# Side-chain changes in an antibody Fv modelled against an ArsR family regulator

The target is an ArsR family transcriptional regulator from Betaproteobacteria.

Target sequence: MSEANLSTSSTAEASYEPWVSPDQAEVHFILERASRYFSLLAEPARLRILQAVCDKECSVQEIVGQTSLPQPNVSRHLSLLFNAGVLSRRRDGTFVFYKVSDPLVTQLCRTVCVHLATSALAKPSVV

Starting Fv, numbered sequentially along each chain: VH: EVQLVESGGGLVQPGGSLRLSCAASGFTLDGAIMHWVRQAPGKGLEWVASIDVFVDDTYYADSVKGRFTISADTSKNTAYLQMNSLRAEDTAVYYCAREKTSFLGVDLAYWGQGTLVTVSS VL: DIQMTQSPSSLSASVGDRVTITCRASQSIGFFLAWYQQKPGKAPKLLIYSADILQSGVPSRFSGSRSGTDFTLTISSLQPEDFATYYCQQGGSSFRFTFGQGTKVEIK

This is the structural model for those sequences.
Amino acid sequence: MSEANLSTSSTAEASYEPWVSPDQAEVHFILERASRYFSLLAEPARLRILQAVCDKECSVQEIVGQTSLPQPNVSRHLSLLFNAGVLSRRRDGTFVFYKVSDPLVTQLCRTVCVHLATSALAKPSVV
Amino acid sequence: EVQLVESGGGLVQPGGSLRLSCAASGFTLDGAIMHWVRQAPGKGLEWVASIDVFVDDTYYADSVKGRFTISADTSKNTAYLQMNSLRAEDTAVYYCAREKTSFLGVDLAYWGQGTLVTVSS
Amino acid sequence: DIQMTQSPSSLSASVGDRVTITCRASQSIGFFLAWYQQKPGKAPKLLIYSADILQSGVPSRFSGSRSGTDFTLTISSLQPEDFATYYCQQGGSSFRFTFGQGTKVEIK
Repeated sequence: MSEANLSTSSTAEASYEPWVSPDQAEVHFILERASRYFSLLAEPARLRILQAVCDKECSVQEIVGQTSLPQPNVSRHLSLLFNAGVLSRRRDGTFVFYKVSDPLVTQLCRTVCVHLATSALAKPSVV
Repeated sequence: EVQLVESGGGLVQPGGSLRLSCAASGFTLDGAIMHWVRQAPGKGLEWVASIDVFVDDTYYADSVKGRFTISADTSKNTAYLQMNSLRAEDTAVYYCAREKTSFLGVDLAYWGQGTLVTVSS
Repeated sequence: DIQMTQSPSSLSASVGDRVTITCRASQSIGFFLAWYQQKPGKAPKLLIYSADILQSGVPSRFSGSRSGTDFTLTISSLQPEDFATYYCQQGGSSFRFTFGQGTKVEIK
């Protein structure tokens, strides 16, 4: 009985609205993916981790040291970033290393951080 | 088809030990993140332990840390939960679960049927 | 650890009712929240992941939403097979996972 009332072929629910052009459907899909992508960056802990690995490949312990975050937190964020395709990883013996595999993320974070730092230095109440 | 089959549950006295197995098929454990989740009779779900098989890192709930050990043997495609110094409050159905990996998120999409562990004197 | 406060703990409803279950995280978890359905004697079944994405094979009467740290599972028109216990679960900030305490949906 599960989804019987809505168990019509998935094609009926997978298709875009009849009045929505293929170009609009593609834009909506891209915007959904973009929304999830930006949400990866909406977490300060993940941004601190990305800053640590943006210039070089790092082991988990190096990232823990640089971010001062608990190791279970660092490892979880690395897992999420790896699954999203932002980072790649490799094993070398007992150590695992991460590096940025999507340079778009590095450029985006750097651009935003420079802008905010400039704005914060210009504010009278923030130095 | 992804399948997870737990085994090794049973009746054990307090202070005893038990080893649970989670045999995986339809995917390789190498690169997987595996979890053990338990449910005491009439109670809710409680996370117990996790292993990131690629990194070979393990994580434990405070209630089991120092007593339980999660591990994986990629050659047998099987994850394990070694349970030592068992207590009555460890009585539960134990599930193994695998994280679904995708661009859109990471969640426990695959569960075994569970294996009952009863700790009773 | 992140506390997941799920409400209500139980509810009674009739077939056809709109049912809403909420989960509040004690701190930010992004949208790394999942909803599970569990029937007696069965393993949990993933319904919703990433806060609002429907798992394959799950009826479209189920939906999820997020507002900050508040998450909602909605069943638009309750069916006989939907009487079960529902759990939320977080894992977006640490390898220390937590579940809500569960919401039992019973037939009225």

All structures and binding outcomes described here are computed predictions, not measurements.

## Trial 1: VL F31G and VL G92L

The VL F31G/G92L variant is predicted to bind worse than the starting sequence, which remains the working design. Originally, VL Phe31 (CDR-L1) rests against target Ser39, while VL Gly92 (CDR-L3) grazes target Arg46, Arg76, His77 and Leu80. The variant has no reliable pose. Losing the ring or crowding the glycine site could each be responsible.

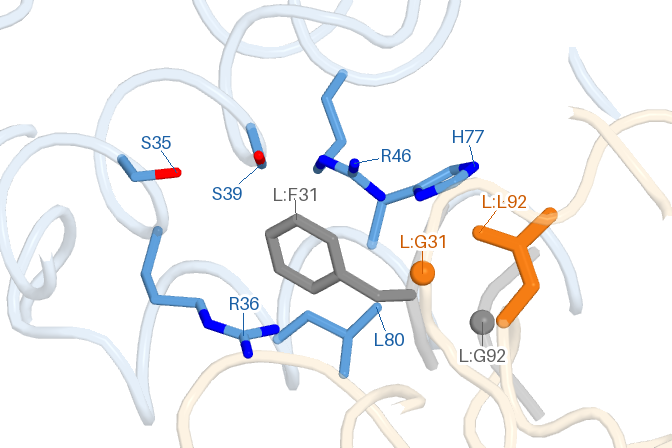
VL F31G and G92L overlaid on the earlier pose near target Ser39, Arg46 and His77, with old side chains gray, new ones orange and target residues blue. Only one of the repeated predictions is pictured each time, with dashes for its possible hydrogen bonds; only those that persist from model to model count as bonds in the text.

## Trial 2: VH V55I

Should VH V55I be adopted, the target is expected to be held far more weakly. VH Val55 (CDR-H2) lies against target Val96, in a strand. Isoleucine adds only one carbon, yet the complex cannot be modelled with confidence, suggesting little spare room. Valine stays.

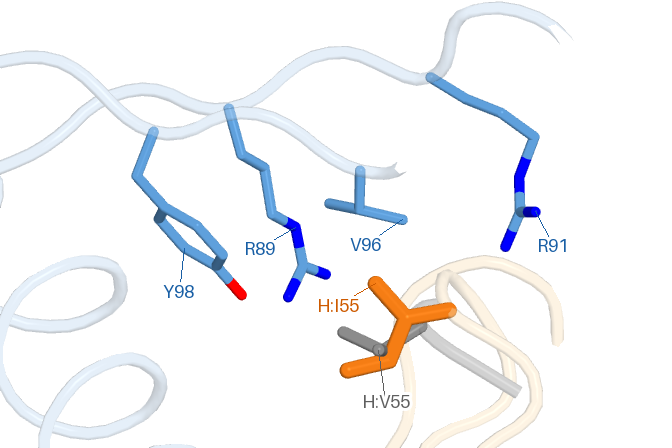
VH V55I beside target Arg89, Val96 and Tyr98.

## Trial 3: VH V106I and VL G91S

For VH V106I with VL G91S, the computed verdict is strongly destabilizing, and neither is kept. VH Val106 (CDR-H3) contacts target Leu80, and the backbone of VL Gly91 (CDR-L3) hydrogen-bonds to target Arg76. Both changes add bulk against one helix and may crowd it, although no dependable pose shows this.

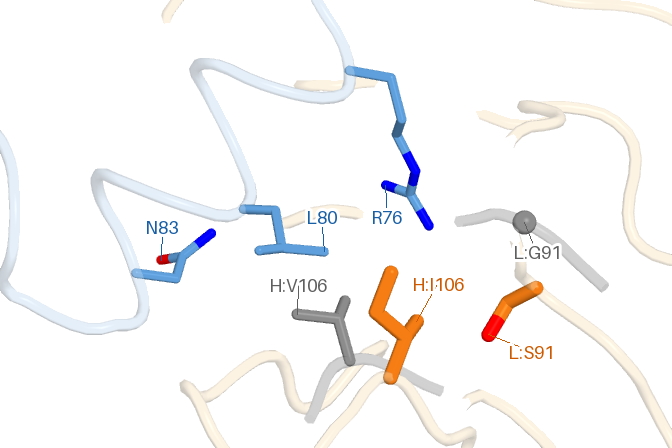
VH V106I and VL G91S with target Arg76, Leu80 and Asn83.

## Trial 4: VH F54K

The VH F54K variant is predicted to bind far worse and is dropped. VH Phe54 (CDR-H2) covers target Arg89, Arg90, Arg91 and Val96, with a backbone hydrogen bond to Arg91. The variant's placement is uncertain, but lysine plausibly fails by replacing a flat packing surface with positive charge among arginines.

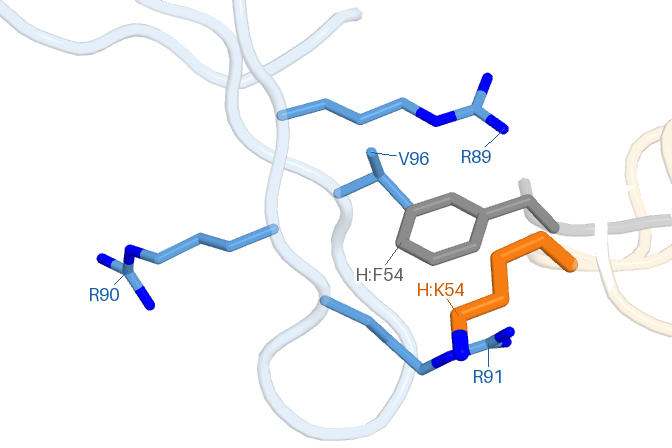
VH F54K overlaid on the earlier pose, with target Arg89, Arg90, Arg91 and Val96.

## Trial 5: VL F31Y

With VL F31Y in place, the modelled hold on the target weakens. Tyrosine keeps the ring that meets target Ser39 but adds a hydroxyl, which may be hard to accommodate. No trustworthy pose is available to confirm this, and phenylalanine is retained.

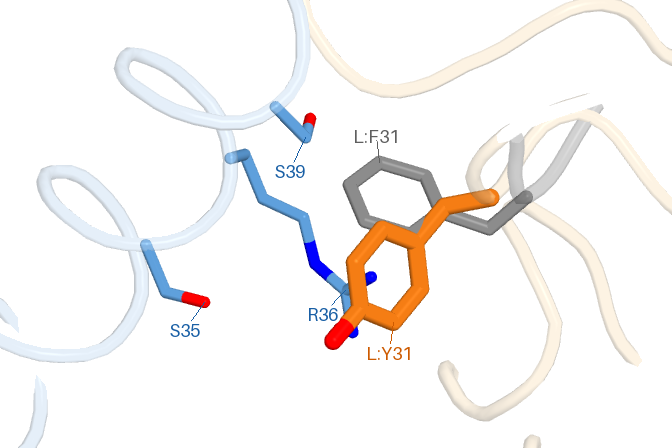
VL F31Y near target Ser35, Arg36 and Ser39.

## Trial 6: VL F95L

VL F95L is computed to be strongly destabilizing for binding. VL Phe95 (CDR-L3) lies along target Ser75, Arg76 and Ser79 and forms a backbone-to-backbone hydrogen bond with Pro72. The variant yields no convincing pose; short, branched leucine may fit this helical surface poorly. The working design is unchanged.

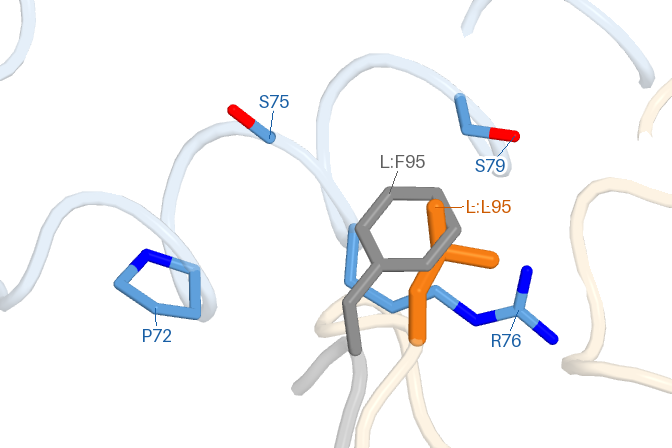
VL F95L overlaid on the earlier pose, with target Pro72, Ser75, Arg76 and Ser79.

## Trial 7: VH G31L and VL S50D

The VH G31L/VL S50D variant is predicted to bind far worse and is set aside. VH Gly31 (CDR-H1) only brushes target Arg89, while VL Ser50 (CDR-L2) has a backbone hydrogen bond with target Arg36. Leucine may clash, or aspartate may disturb a loop already carrying VL Asp52. Without a reliable pose, the cause remains open.

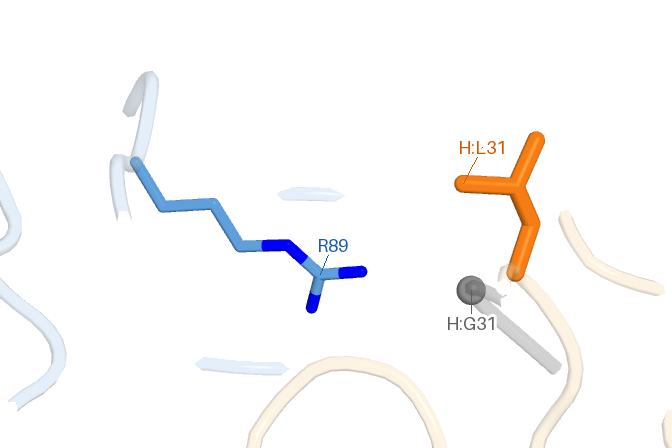
VH G31L overlaid on the earlier pose beside target Arg89.

## Trial 8: VH Y59F and VL S93N

Should VH Y59F and VL S93N be adopted, the target is expected to be held more tightly, and both enter the working design. VH Phe59 (CDR-H2) gives up the tyrosine's hydrogen bonds to target Gln71 and Ser75 and packs against Pro72 and Ser75. In CDR-L3, where serine made only glancing contact, VL Asn93 gains a backbone hydrogen bond with target Asn73 and rests on His77.

Elsewhere, VH Asp57 hydrogen-bonds to target Ser75, VH Phe103 reaches target Leu40, and VL Arg96 meets target Pro72. A closer overall fit may explain the gain, which cannot be assigned to either change alone.

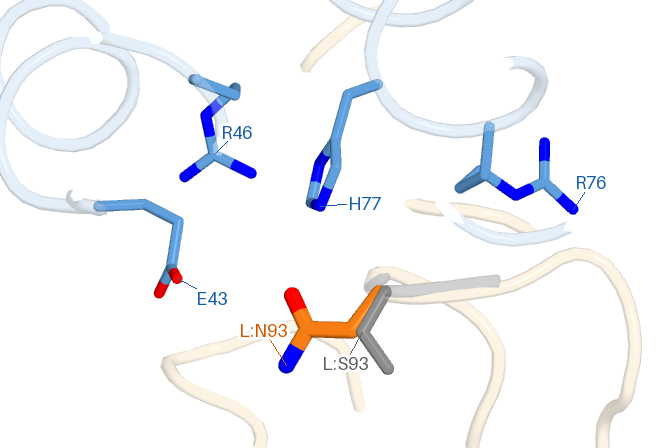
VL S93N with target Glu43, Arg46, Arg76 and His77.

## Trial 9: VH K100E

The computed verdict on VH K100E is stabilizing, and it is carried forward. Neither residue at this CDR-H3 position contacts the target steadily, and VH Phe103 loses its contact with target Leu40, so contacts do not explain the result. The charge reversal may suit the arginine-rich site at longer range.

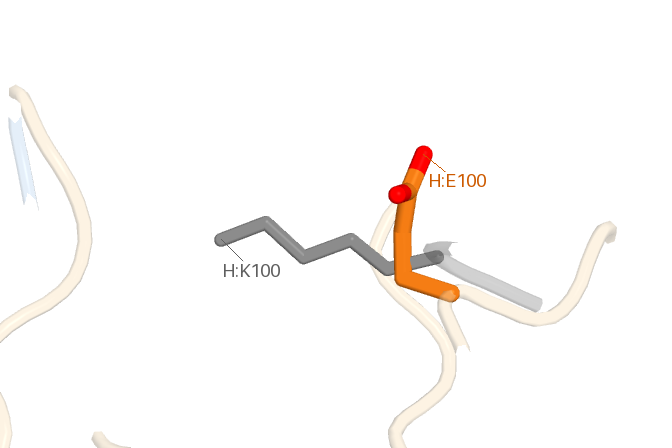
VH K100E with the old binder overlaid on the new pose and no target residue near enough to draw.

## Trial 10: VH V55R and VL I53P

The VH V55R/VL I53P variant is predicted to bind far worse, in a different pose. VH Arg55 leaves target Val96 to hydrogen-bond with Ser35 and lie against Arg36. In CDR-L2, VL Ile53 packed against target Arg36, whereas proline makes no lasting contact. A long cation at the valine site or a stiffened loop could each dislodge the binder. Both are discarded.

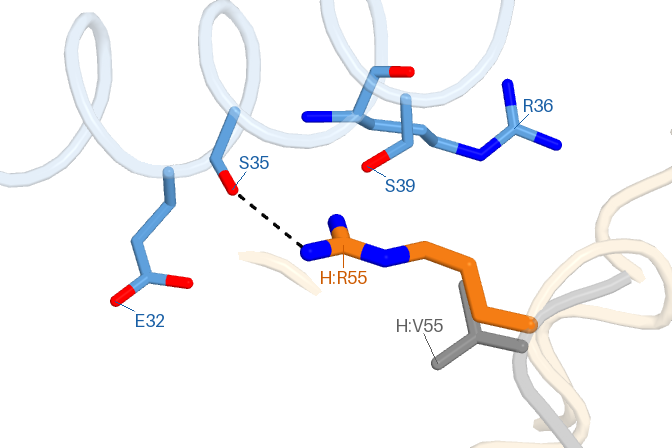
VH V55R near target Glu32, Ser35, Arg36 and Ser39, with the old binder overlaid on the new pose.

## Trial 11: VL F95M and VL F97E

With VL F95M and F97E in place, the modelled hold tightens, and both join the working design. VL Met95 preserves the backbone bond to target Pro72 and the packing on Ser75 and Arg76, and now also packs against Pro72. Its unbranched chain may adapt where leucine could not. VL Glu97 (CDR-L3) turns a marginal contact with target Arg76 into a salt bridge, a plausible but unisolated source of the gain.

VH Asp30 also pairs with target Arg91, and VH Phe103 regains target Leu40. Hydrogen bonds from VH Asp57 to target Ser75 and from VL Ser94 to target Asn73 are lost.

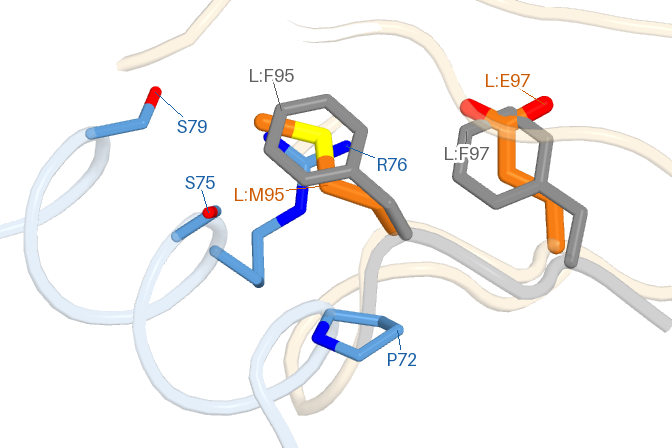
VL F95M and F97E with target Pro72, Ser75, Arg76 and Ser79.

## Trial 12: VH F59Y and VL G92F

Together, VH F59Y and VL G92F are computed to destabilize binding, and neither is retained. VH Tyr59 keeps contact with target Pro72 and recovers its hydrogen bond to Ser75, while VL Phe92 merely skims target Glu43 and Arg76. VL Asn93 and Met95 lose their backbone bonds, and VL Ser94 its packing on target Asn73. These losses suggest that the new ring at VL 92 displaces CDR-L3.

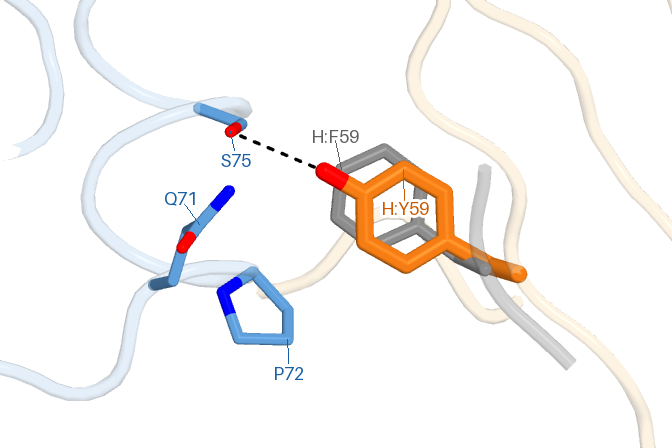
VH F59Y with target Gln71, Pro72 and Ser75.

## Trial 13: VH F54K

Tried on the current working design, VH F54K is predicted to bind worse. Lysine keeps the backbone bond to target Arg91 but loses all the ring's packing, and the VH Asp30 salt bridge disappears. A new contact between VH Val55 and target Arg89 apparently cannot compensate, so phenylalanine stays.

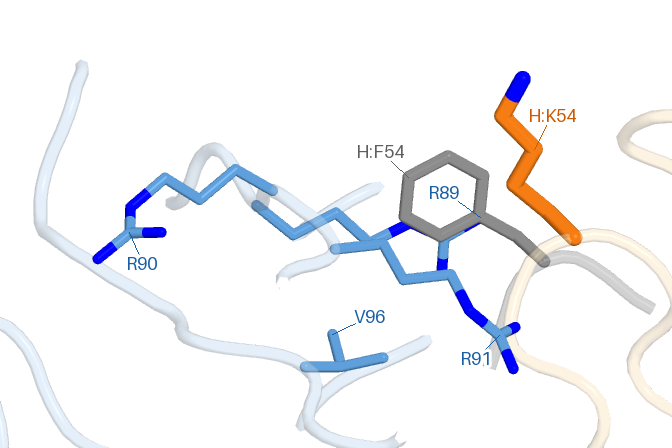
VH F54K with target Arg89, Arg90, Arg91 and Val96.

## Trial 14: VL D52P and VL E97Y

Should VL D52P and E97Y be adopted, a weaker hold is expected. Salt bridges from VL Asp52 to target Arg36 and from VL Glu97 to target Arg76 both dwindle to faint contacts. VL Ala51 gains a backbone bond with target Arg36, while VL Ser94 leaves target Asn73. The lost charge pairing is the likely cost, and both acids are kept.

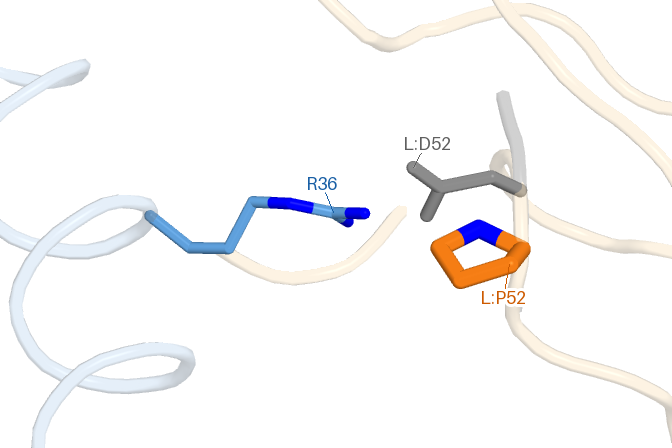
VL D52P beside target Arg36.

## Trial 15: VH E99K and VL G91N

The computed verdict on VH E99K with VL G91N is strongly destabilizing, and the pair is rejected. Both original residues engage target Arg76, VH Glu99 (CDR-H3) by a salt bridge and VL Gly91 through its backbone. No credible pose emerges. Lysine probably repels the arginine, and asparagine may crowd it.

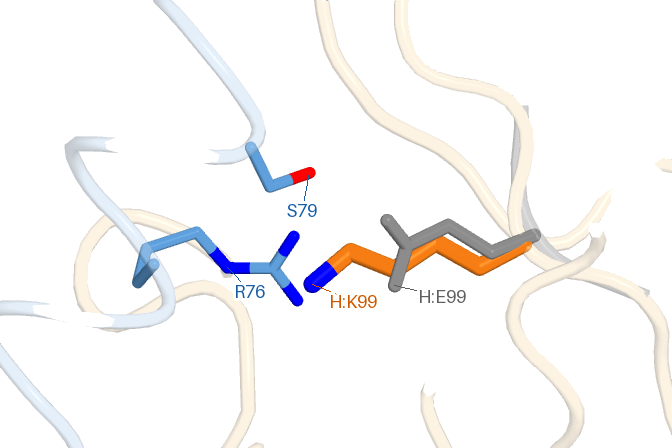
VH E99K overlaid on the earlier pose, with target Arg76 and Ser79.

## Trial 16: VH V55H and VL N93Y

The VH V55H/VL N93Y variant is predicted to bind far worse and is not adopted. VH His55 keeps target Val96 and adds packing and a hydrogen bond with Tyr98. VL Tyr93 contacts target Glu43 and His77 but loses the backbone bond to Asn73. VL Ser94 gains a backbone bond with target Arg76, yet VL Met95 releases target Pro72 and VH Phe59 leaves target Ser75. The larger side chains may win local contacts by unseating the central ones.

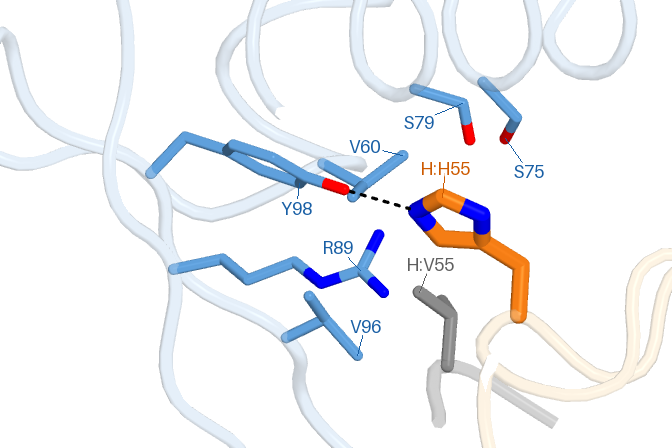
VH V55H with target Val60, Arg89, Val96 and Tyr98.

## Final design and the target's preferences

The best design is that of trial 11, combining VH Y59F and K100E with VL S93N, F95M and F97E. It is predicted to bind far better than the start, with a confidently modelled interface.

Final sequence: VH: EVQLVESGGGLVQPGGSLRLSCAASGFTLDGAIMHWVRQAPGKGLEWVASIDVFVDDTFYADSVKGRFTISADTSKNTAYLQMNSLRAEDTAVYYCAREETSFLGVDLAYWGQGTLVTVSS VL: DIQMTQSPSSLSASVGDRVTITCRASQSIGFFLAWYQQKPGKAPKLLIYSADILQSGVPSRFSGSRSGTDFTLTISSLQPEDFATYYCQQGGNSMRETFGQGTKVEIK

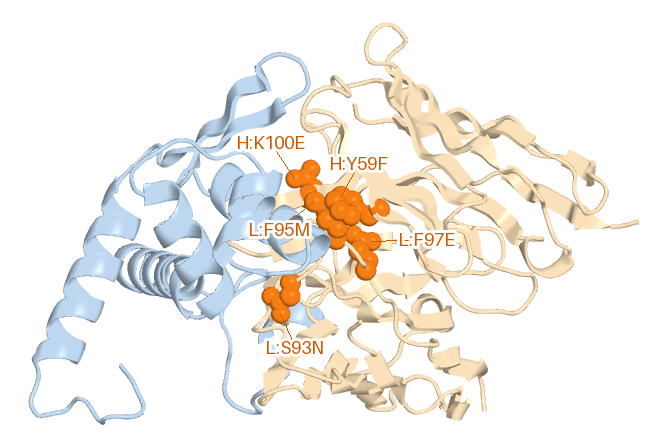
The final complex, with the target pale blue, the binder pale orange and side chains differing from the start as orange spheres.

The predictions favor acidic partners for the target's arginines: VH Glu99 and VL Glu97 for Arg76, VL Asp52 for Arg36, and VH Asp30 for Arg91. Glutamate is also preferred to lysine at VH 100, without direct contact.

Nonpolar side chains supply the packing. VH Phe54 covers target Arg89 to Arg91, VH Val55 meets target Val96, and VH Phe103 spans target Arg33, Arg36, Tyr37 and Leu40. VL Phe31 and Phe32 rest on target Arg36 and Leu80, respectively. Around target Pro72 to His77, the models favor VH Phe59, flexible VL Met95 and VL Asn93, with the CDR-L3 backbone hydrogen bonds intact.

The predictions argue against positive charge near the arginines, anything larger than valine at VH 55, tyrosine at VL 31 and leucine at VL 95. They also favor keeping glycine at VL 91 and 92, although these positions were changed only alongside others.